# Fitting a minibinder to a PDZ domain of tight junction protein 1

How do you hold on to a site that is part exposed backbone, part oil and part charge? A strand edge offers hydrogen bonds, but only to a partner with the proper geometry. Hydrophobic side chains offer surface to bury, while the charged groups beside them are costly to take out of water. We meet all three in our target, a PDZ domain of human tight junction protein 1.

Here is the target sequence: SMKLVKFRKGDSVGLRLAGGNDVGIFVAGVLEDSPAAKEGLEEGDQILRVNNVDFTNIIREEAVLFLLDLPKGEEVTILAQK

And here is our starting minibinder, 73 residues long: DKVTVTGVDVTANGKTKSRTVSEEFESLPAALVNFIVEYDDELAGPDTYTITVKYKDSNGNDRSAELVVVFEI

Every structure and effect we discuss comes from comparing computer predictions of the interface, and none is measured. At each step we make one or more replacements in the binder and compare the result with the reference, meaning the best design so far.

## V68D

We begin in the binder's fifth strand, where Val68 makes a backbone hydrogen bond with target Gly19 and rests against target Arg60. Suppose we put aspartate there.

The variant is predicted to bind worse, so we keep valine. You might expect a salt bridge to the arginine, but the complex is too uncertain for us to read its contacts. One possibility is that aspartate, a poor strand former, unsettles the backbone pairing.

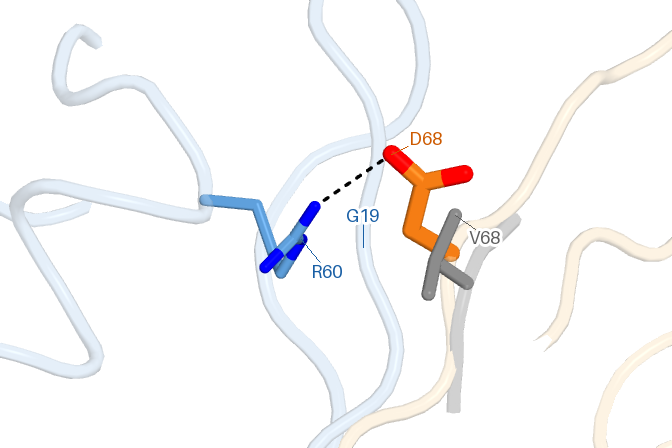
V68D beside target Gly19 and Arg60, with the old side chain in gray, the new one in orange and target residues in blue. Only one of the repeated predictions is pictured each time, with dashes for its possible hydrogen bonds; only those that persist from model to model count as bonds in the text.

## F71P

Phe71, in the binder's tail, only grazes target Leu15 and Arg16. We exchange it for proline.

This is predicted to be highly advantageous, and it becomes the reference. Proline brushes the same residues just as lightly, and binder Val69 loses its packing against target Arg16, so the contacts do not explain the gain. Perhaps the ring holds the tail in a shape that suits the groove.

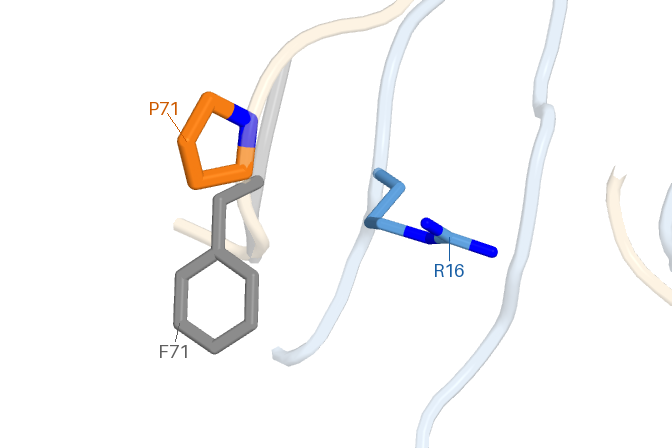
F71P, shown with target Arg16.

## L32Q

Now let us move to the binder's helix. Leu32 lies against target Val23 and Phe26, and we substitute glutamine, similar in size but polar.

Predicted binding is far worse, and leucine stays. Glutamine still reaches Val23, but both it and binder Ile36 lose contact with Phe26. A new hydrogen bond from the backbone of binder Asp47 to target Arg16 does not compensate. An amide is probably a poor cover for this hydrophobic patch.

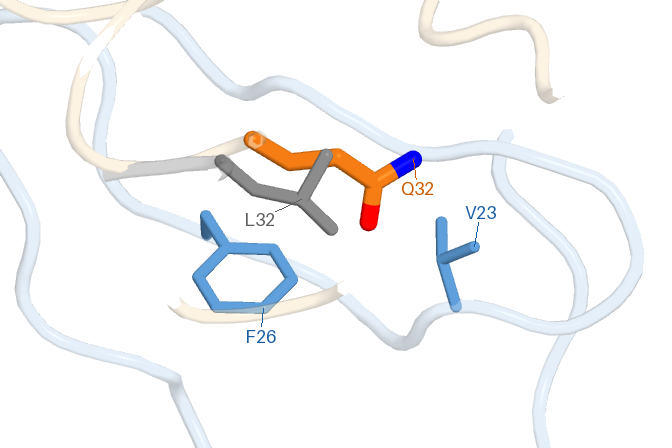
L32Q alongside target Val23 and Phe26.

## P46V

Pro46 sits in a binder loop and has no lasting contact with the target. In this step it becomes valine.

The design is predicted to bind far better, and we carry the replacement forward. The backbones of binder Val46 and Asp47 now both hydrogen-bond to target Arg16, and binder Asp40 packs against target Glu43. Since the loop's new bonds use its main chain, the likely benefit is that removing proline lets it settle around the arginine.

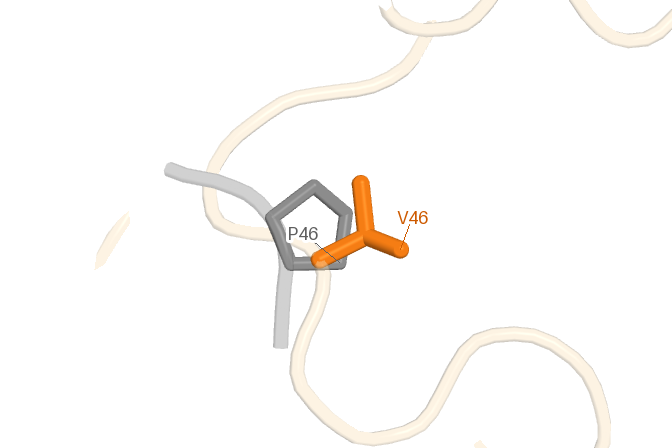
P46V, with no target residue near enough to be drawn.

## Y49E

In the binder's fourth strand, Tyr49 makes only glancing contact with target Arg16. What happens with glutamate?

The replacement is predicted to be severely damaging, and the reference stands. Glu49 finds no stable partner on the target. Binder Val46 and Asp47 lose their bonds to Arg16, and binder Pro29 leaves target Phe26, although some new packing appears at target Ala18 and Val64. We can infer that tyrosine supports the neighboring loop, despite doing little at the interface itself.

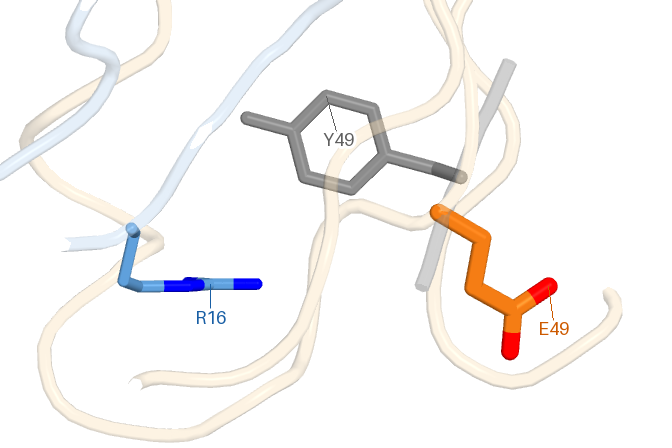
Y49E and target Arg16.

## V70P

Back in the tail, binder Val70 pairs its backbone with that of target Leu17 and makes another backbone hydrogen bond to target Arg16. It also packs against Leu17 and target Arg60. We change it to proline.

This variant is predicted to bind far worse, and we set it aside. Of those contacts, only the bond to Arg16 survives, and binder Leu67 also comes away from target Phe26. Proline has no amide hydrogen to donate, which probably explains the broken pairing.

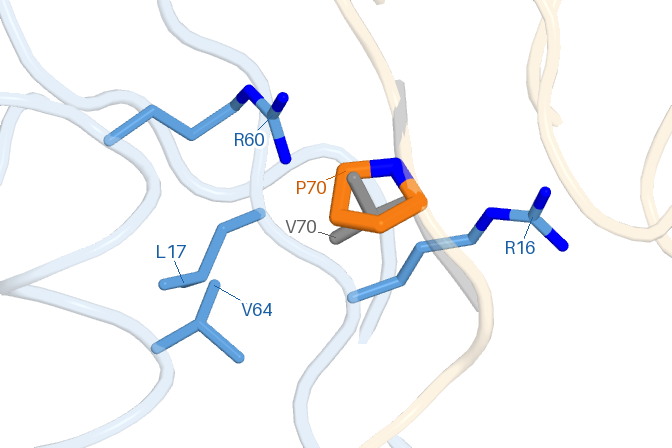
V70P among target Arg16, Leu17, Arg60 and Val64.

## I36F+V68W

Here two binder side chains become aromatic. Ile36, on the helix, covers target Ala18, Phe26 and Ala28, while Val68, on the strand, pairs with target Gly19 and touches target Arg60.

Together the replacements are predicted to be very damaging, so neither is kept. The binder can no longer be placed reliably on the target. Crowding by the larger rings is plausible, but we cannot say which is responsible.

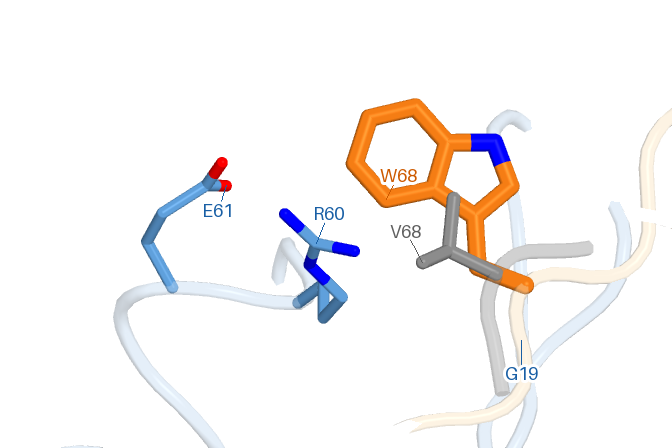
The V68W replacement, with target Gly19, Arg60 and Glu61.

## L32I

We return to binder Leu32, on target Val23 and Phe26, and try its isomer, isoleucine.

The change is predicted to be tolerated, with no clear gain, so the reference keeps leucine. Isoleucine maintains both contacts, which suggests that this patch cares little where a hydrophobic side chain branches.

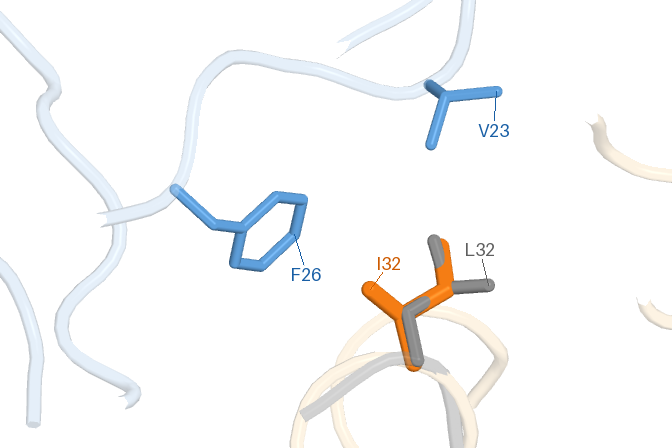
L32I next to target Val23 and Phe26.

## V33S+L43Y

Both of these positions belong to the binder's helix. Val33, which leans on target Phe26 and Gly44, becomes serine. Leu43, which has no consistent target contact, becomes tyrosine.

The pair is predicted to be advantageous and gives us a new reference. Ser33 gives up Phe26 but stays against Gly44 and hydrogen-bonds to its backbone. Tyr43 just reaches target Arg16, and binder Val69 gains packing against target Ala28. The serine's bond is an attractive explanation, but neither replacement is tested alone, so the credit belongs to the pair.

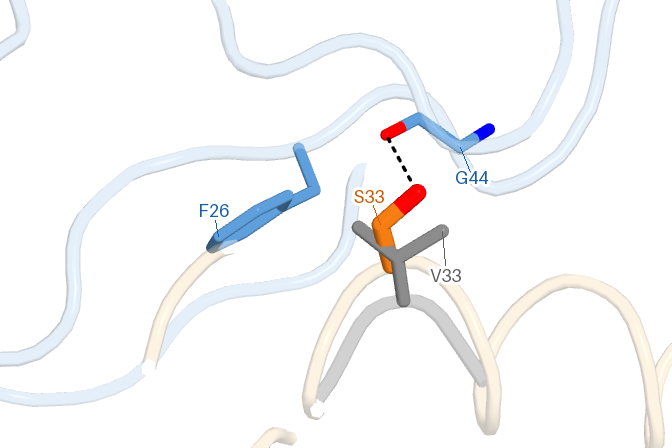
The V33S replacement, with target Phe26 and Gly44.

## L32Y

Binder Leu32 still rests on target Val23 and Phe26. This time we give the position an aromatic ring, with tyrosine.

Predicted binding is about the same, and we stay with leucine. Tyrosine touches both target residues, while binder Leu67 loses contact with target Gly19. Presumably the ring supplies enough nonpolar surface to stand in for leucine.

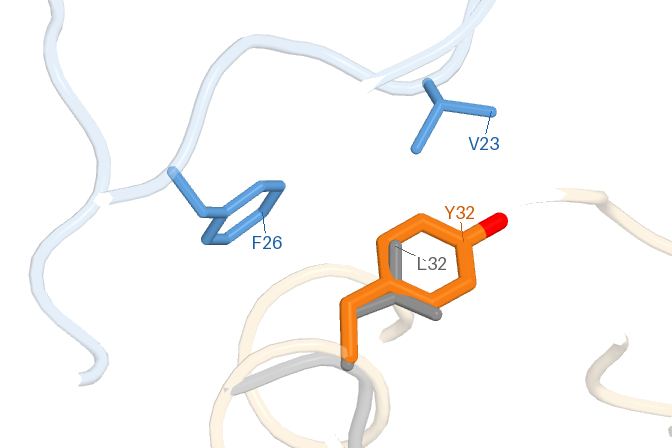
L32Y, drawn with target Val23 and Phe26.

## A44D

Ala44, in the loop after the binder's helix, lightly brushes target Arg16. Aspartate puts a negative charge at this spot.

The predicted effect is neutral, and the reference is unchanged. Asp44 makes no persistent contact with the target and may simply face water. An opposite charge in the neighborhood does not guarantee a salt bridge.

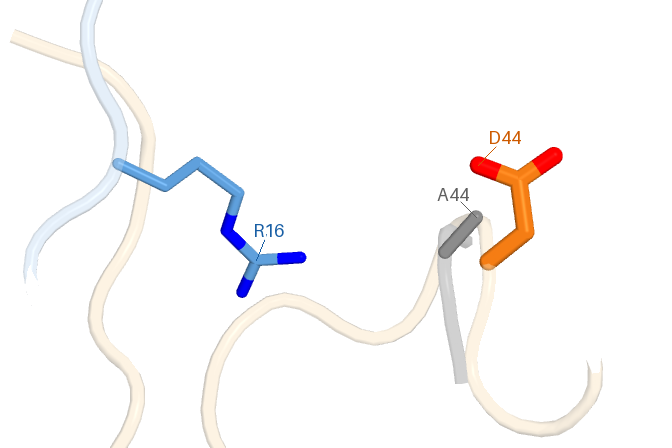
A44D together with target Arg16.

## L32V

What if we shorten binder Leu32, which spans target Val23 and Phe26, to valine?

Valine is predicted to be tolerated, though we do not adopt it. It lets go of Val23 and holds Phe26. Notice that glutamine does the reverse, while every tolerated residue here keeps Phe26. That hints that covering the aromatic ring is the more important job.

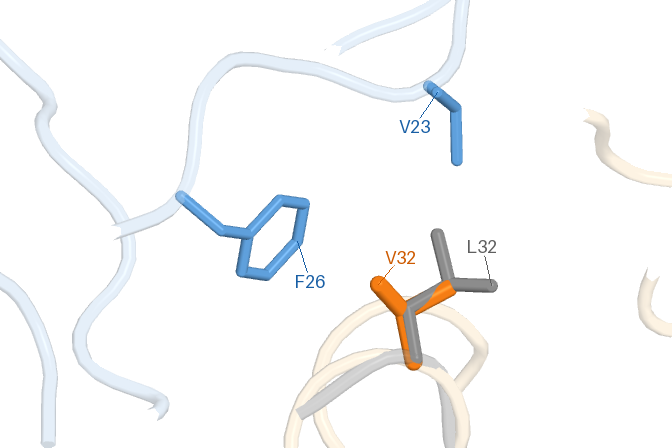
L32V near target Val23 and Phe26.

## L67I

The binder's Leu67, in the fifth strand, lies over target Ala18, Gly19 and Phe26. We replace it with isoleucine.

The two designs are predicted to bind about equally well, so leucine remains. Isoleucine keeps those contacts and adds target Val23, and binder Ser33 now touches Phe26. Apparently the extra contact adds little on a patch that is already covered.

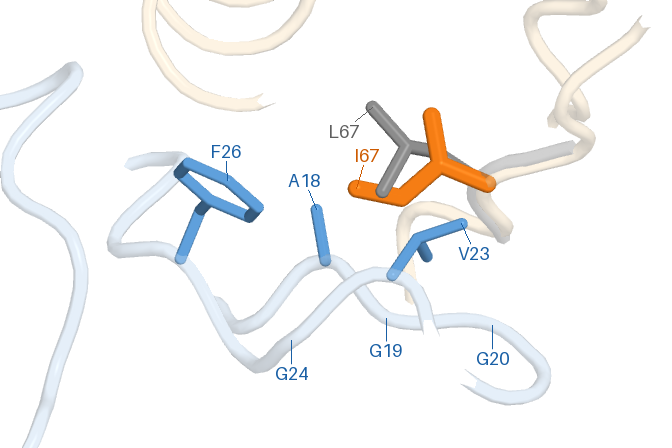
L67I with target Ala18, Gly19, Gly20, Val23, Gly24 and Phe26.

## D40A

On the binder's helix, Asp40 packs against target Glu43, bringing two negative charges close together. Alanine removes one of them.

Binding is predicted to be essentially unchanged, and we keep aspartate. Ala40 only skims target Ala28 and Glu43. The backbone of binder Tyr43 bonds to target Arg16, and binder Val69 meets target Ala18, but binder Asp41 now lies near Glu43. Any relief may be offset by lost packing and this new repulsion.

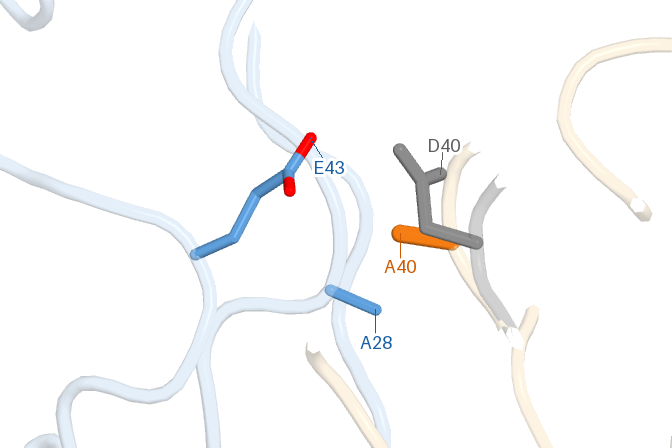
D40A beside target Ala28 and Glu43.

## D40E+V70I

Now we lengthen two binder side chains by a carbon each. Asp40 sits against target Glu43, and Val70 bonds through its backbone to target Arg16 and Leu17 while touching Leu17 and target Arg60.

The combination is predicted to be tolerated without benefit, and the reference holds. Glu40 forms a salt bridge with Arg16 and packs against it and target Ala28, and the backbone of binder Tyr43 also bonds to that arginine. Ile70 keeps the backbone bonds but loses Arg60, and binder Val69 loses Ala28. Gains and losses may cancel, or each may be small.

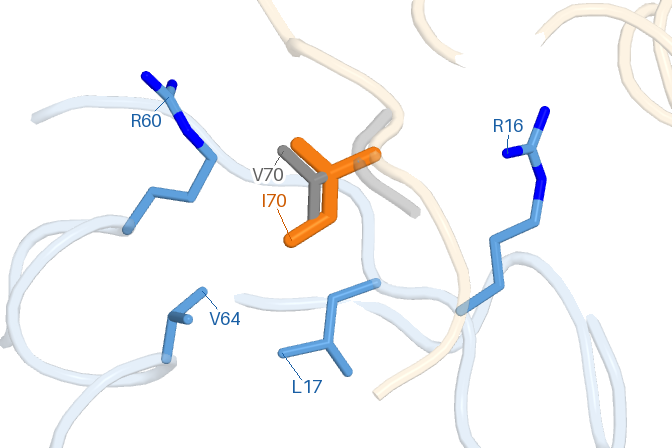
The V70I replacement, with target Arg16, Leu17, Arg60 and Val64.

## V70I+E72I

This step puts two isoleucines in the binder's tail. One replaces Val70, the partner of target Arg16, Leu17 and Arg60. The other replaces Glu72, which lies along target Gly14, Leu15 and Leu31.

We see no real change in predicted binding and carry neither forward. Ile70 again preserves the backbone bonds without touching Arg60. Ile72 keeps the glutamate's contacts and adds Arg16, while binder Val69 leaves target Ala28. In this combination, at least, the charge at position 72 seems dispensable.

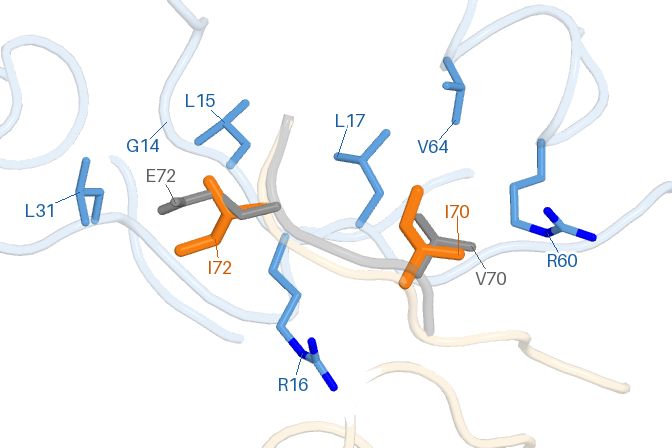
V70I+E72I amid target Gly14, Leu15, Arg16, Leu17, Leu31, Arg60 and Val64.

## P29V

Pro29, at the start of the binder's helix, touches target Phe26. We turn it into valine.

The variant is predicted to bind much as the reference does, so proline stays. Valine retains Phe26 and also reaches target Gln46. Either small nonpolar residue seems adequate here.

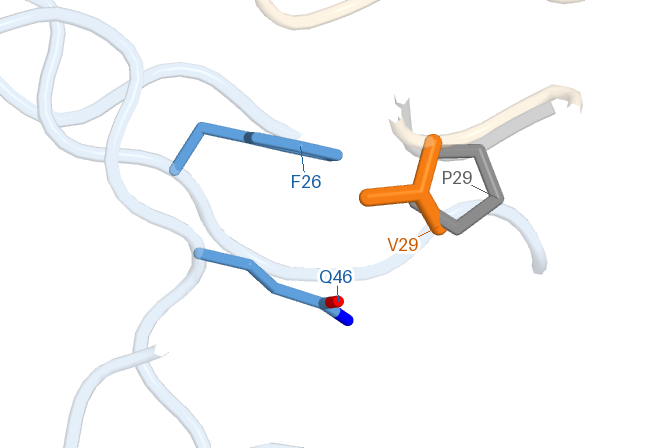
P29V, shown with target Phe26 and Gln46.

## The design with V33S+L43Y+P46V+F71P

Our best design overall carries these four replacements. It is predicted to bind far better than the start, and its interface is modelled with confidence.

Here is its sequence: DKVTVTGVDVTANGKTKSRTVSEEFESLPAALSNFIVEYDDEYAGVDTYTITVKYKDSNGNDRSAELVVVPEI

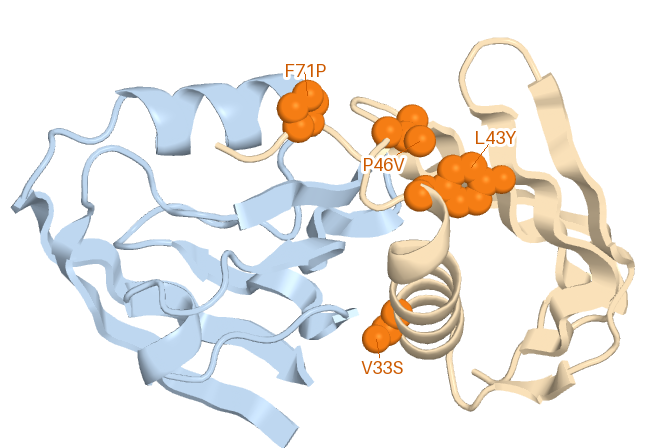
The whole final complex, with the target in pale blue, the binder in pale orange and the side chains that differ from the start as orange spheres.

So what does this target want? The predictions favor, first, a strand and tail that pair with the target's backbone: binder Val68 with target Gly19, binder Val70 with target Leu17, and binder Ile73 with target Val13 and Leu15. Valine suits positions 68 and 70, isoleucine appears acceptable at 70, and proline is strongly preferred to phenylalanine at 71. Ile73, which we never vary, nestles among the target's Leu17, Val64, Leu67 and Leu68.

Second, they favor hydrophobic cover around target Phe26, supplied by binder positions 29, 32, 36 and 67. The exact shape is negotiable at 29, 32 and 67.

Third, they favor a binder loop that offers its backbone to target Arg16, with valine at 46 and tyrosine retained at 49. On the binder's helix, Ser33 and Tyr43 are favored as a pair.

As for what to avoid in the binder, the predictions argue against proline at 70, glutamine at 32, glutamate at 49, aspartate at 68, and large aromatics at 36 and 68 together. Adding an acid near a target arginine brings no predicted gain in these steps, so look first to backbone pairing and hydrophobic fit.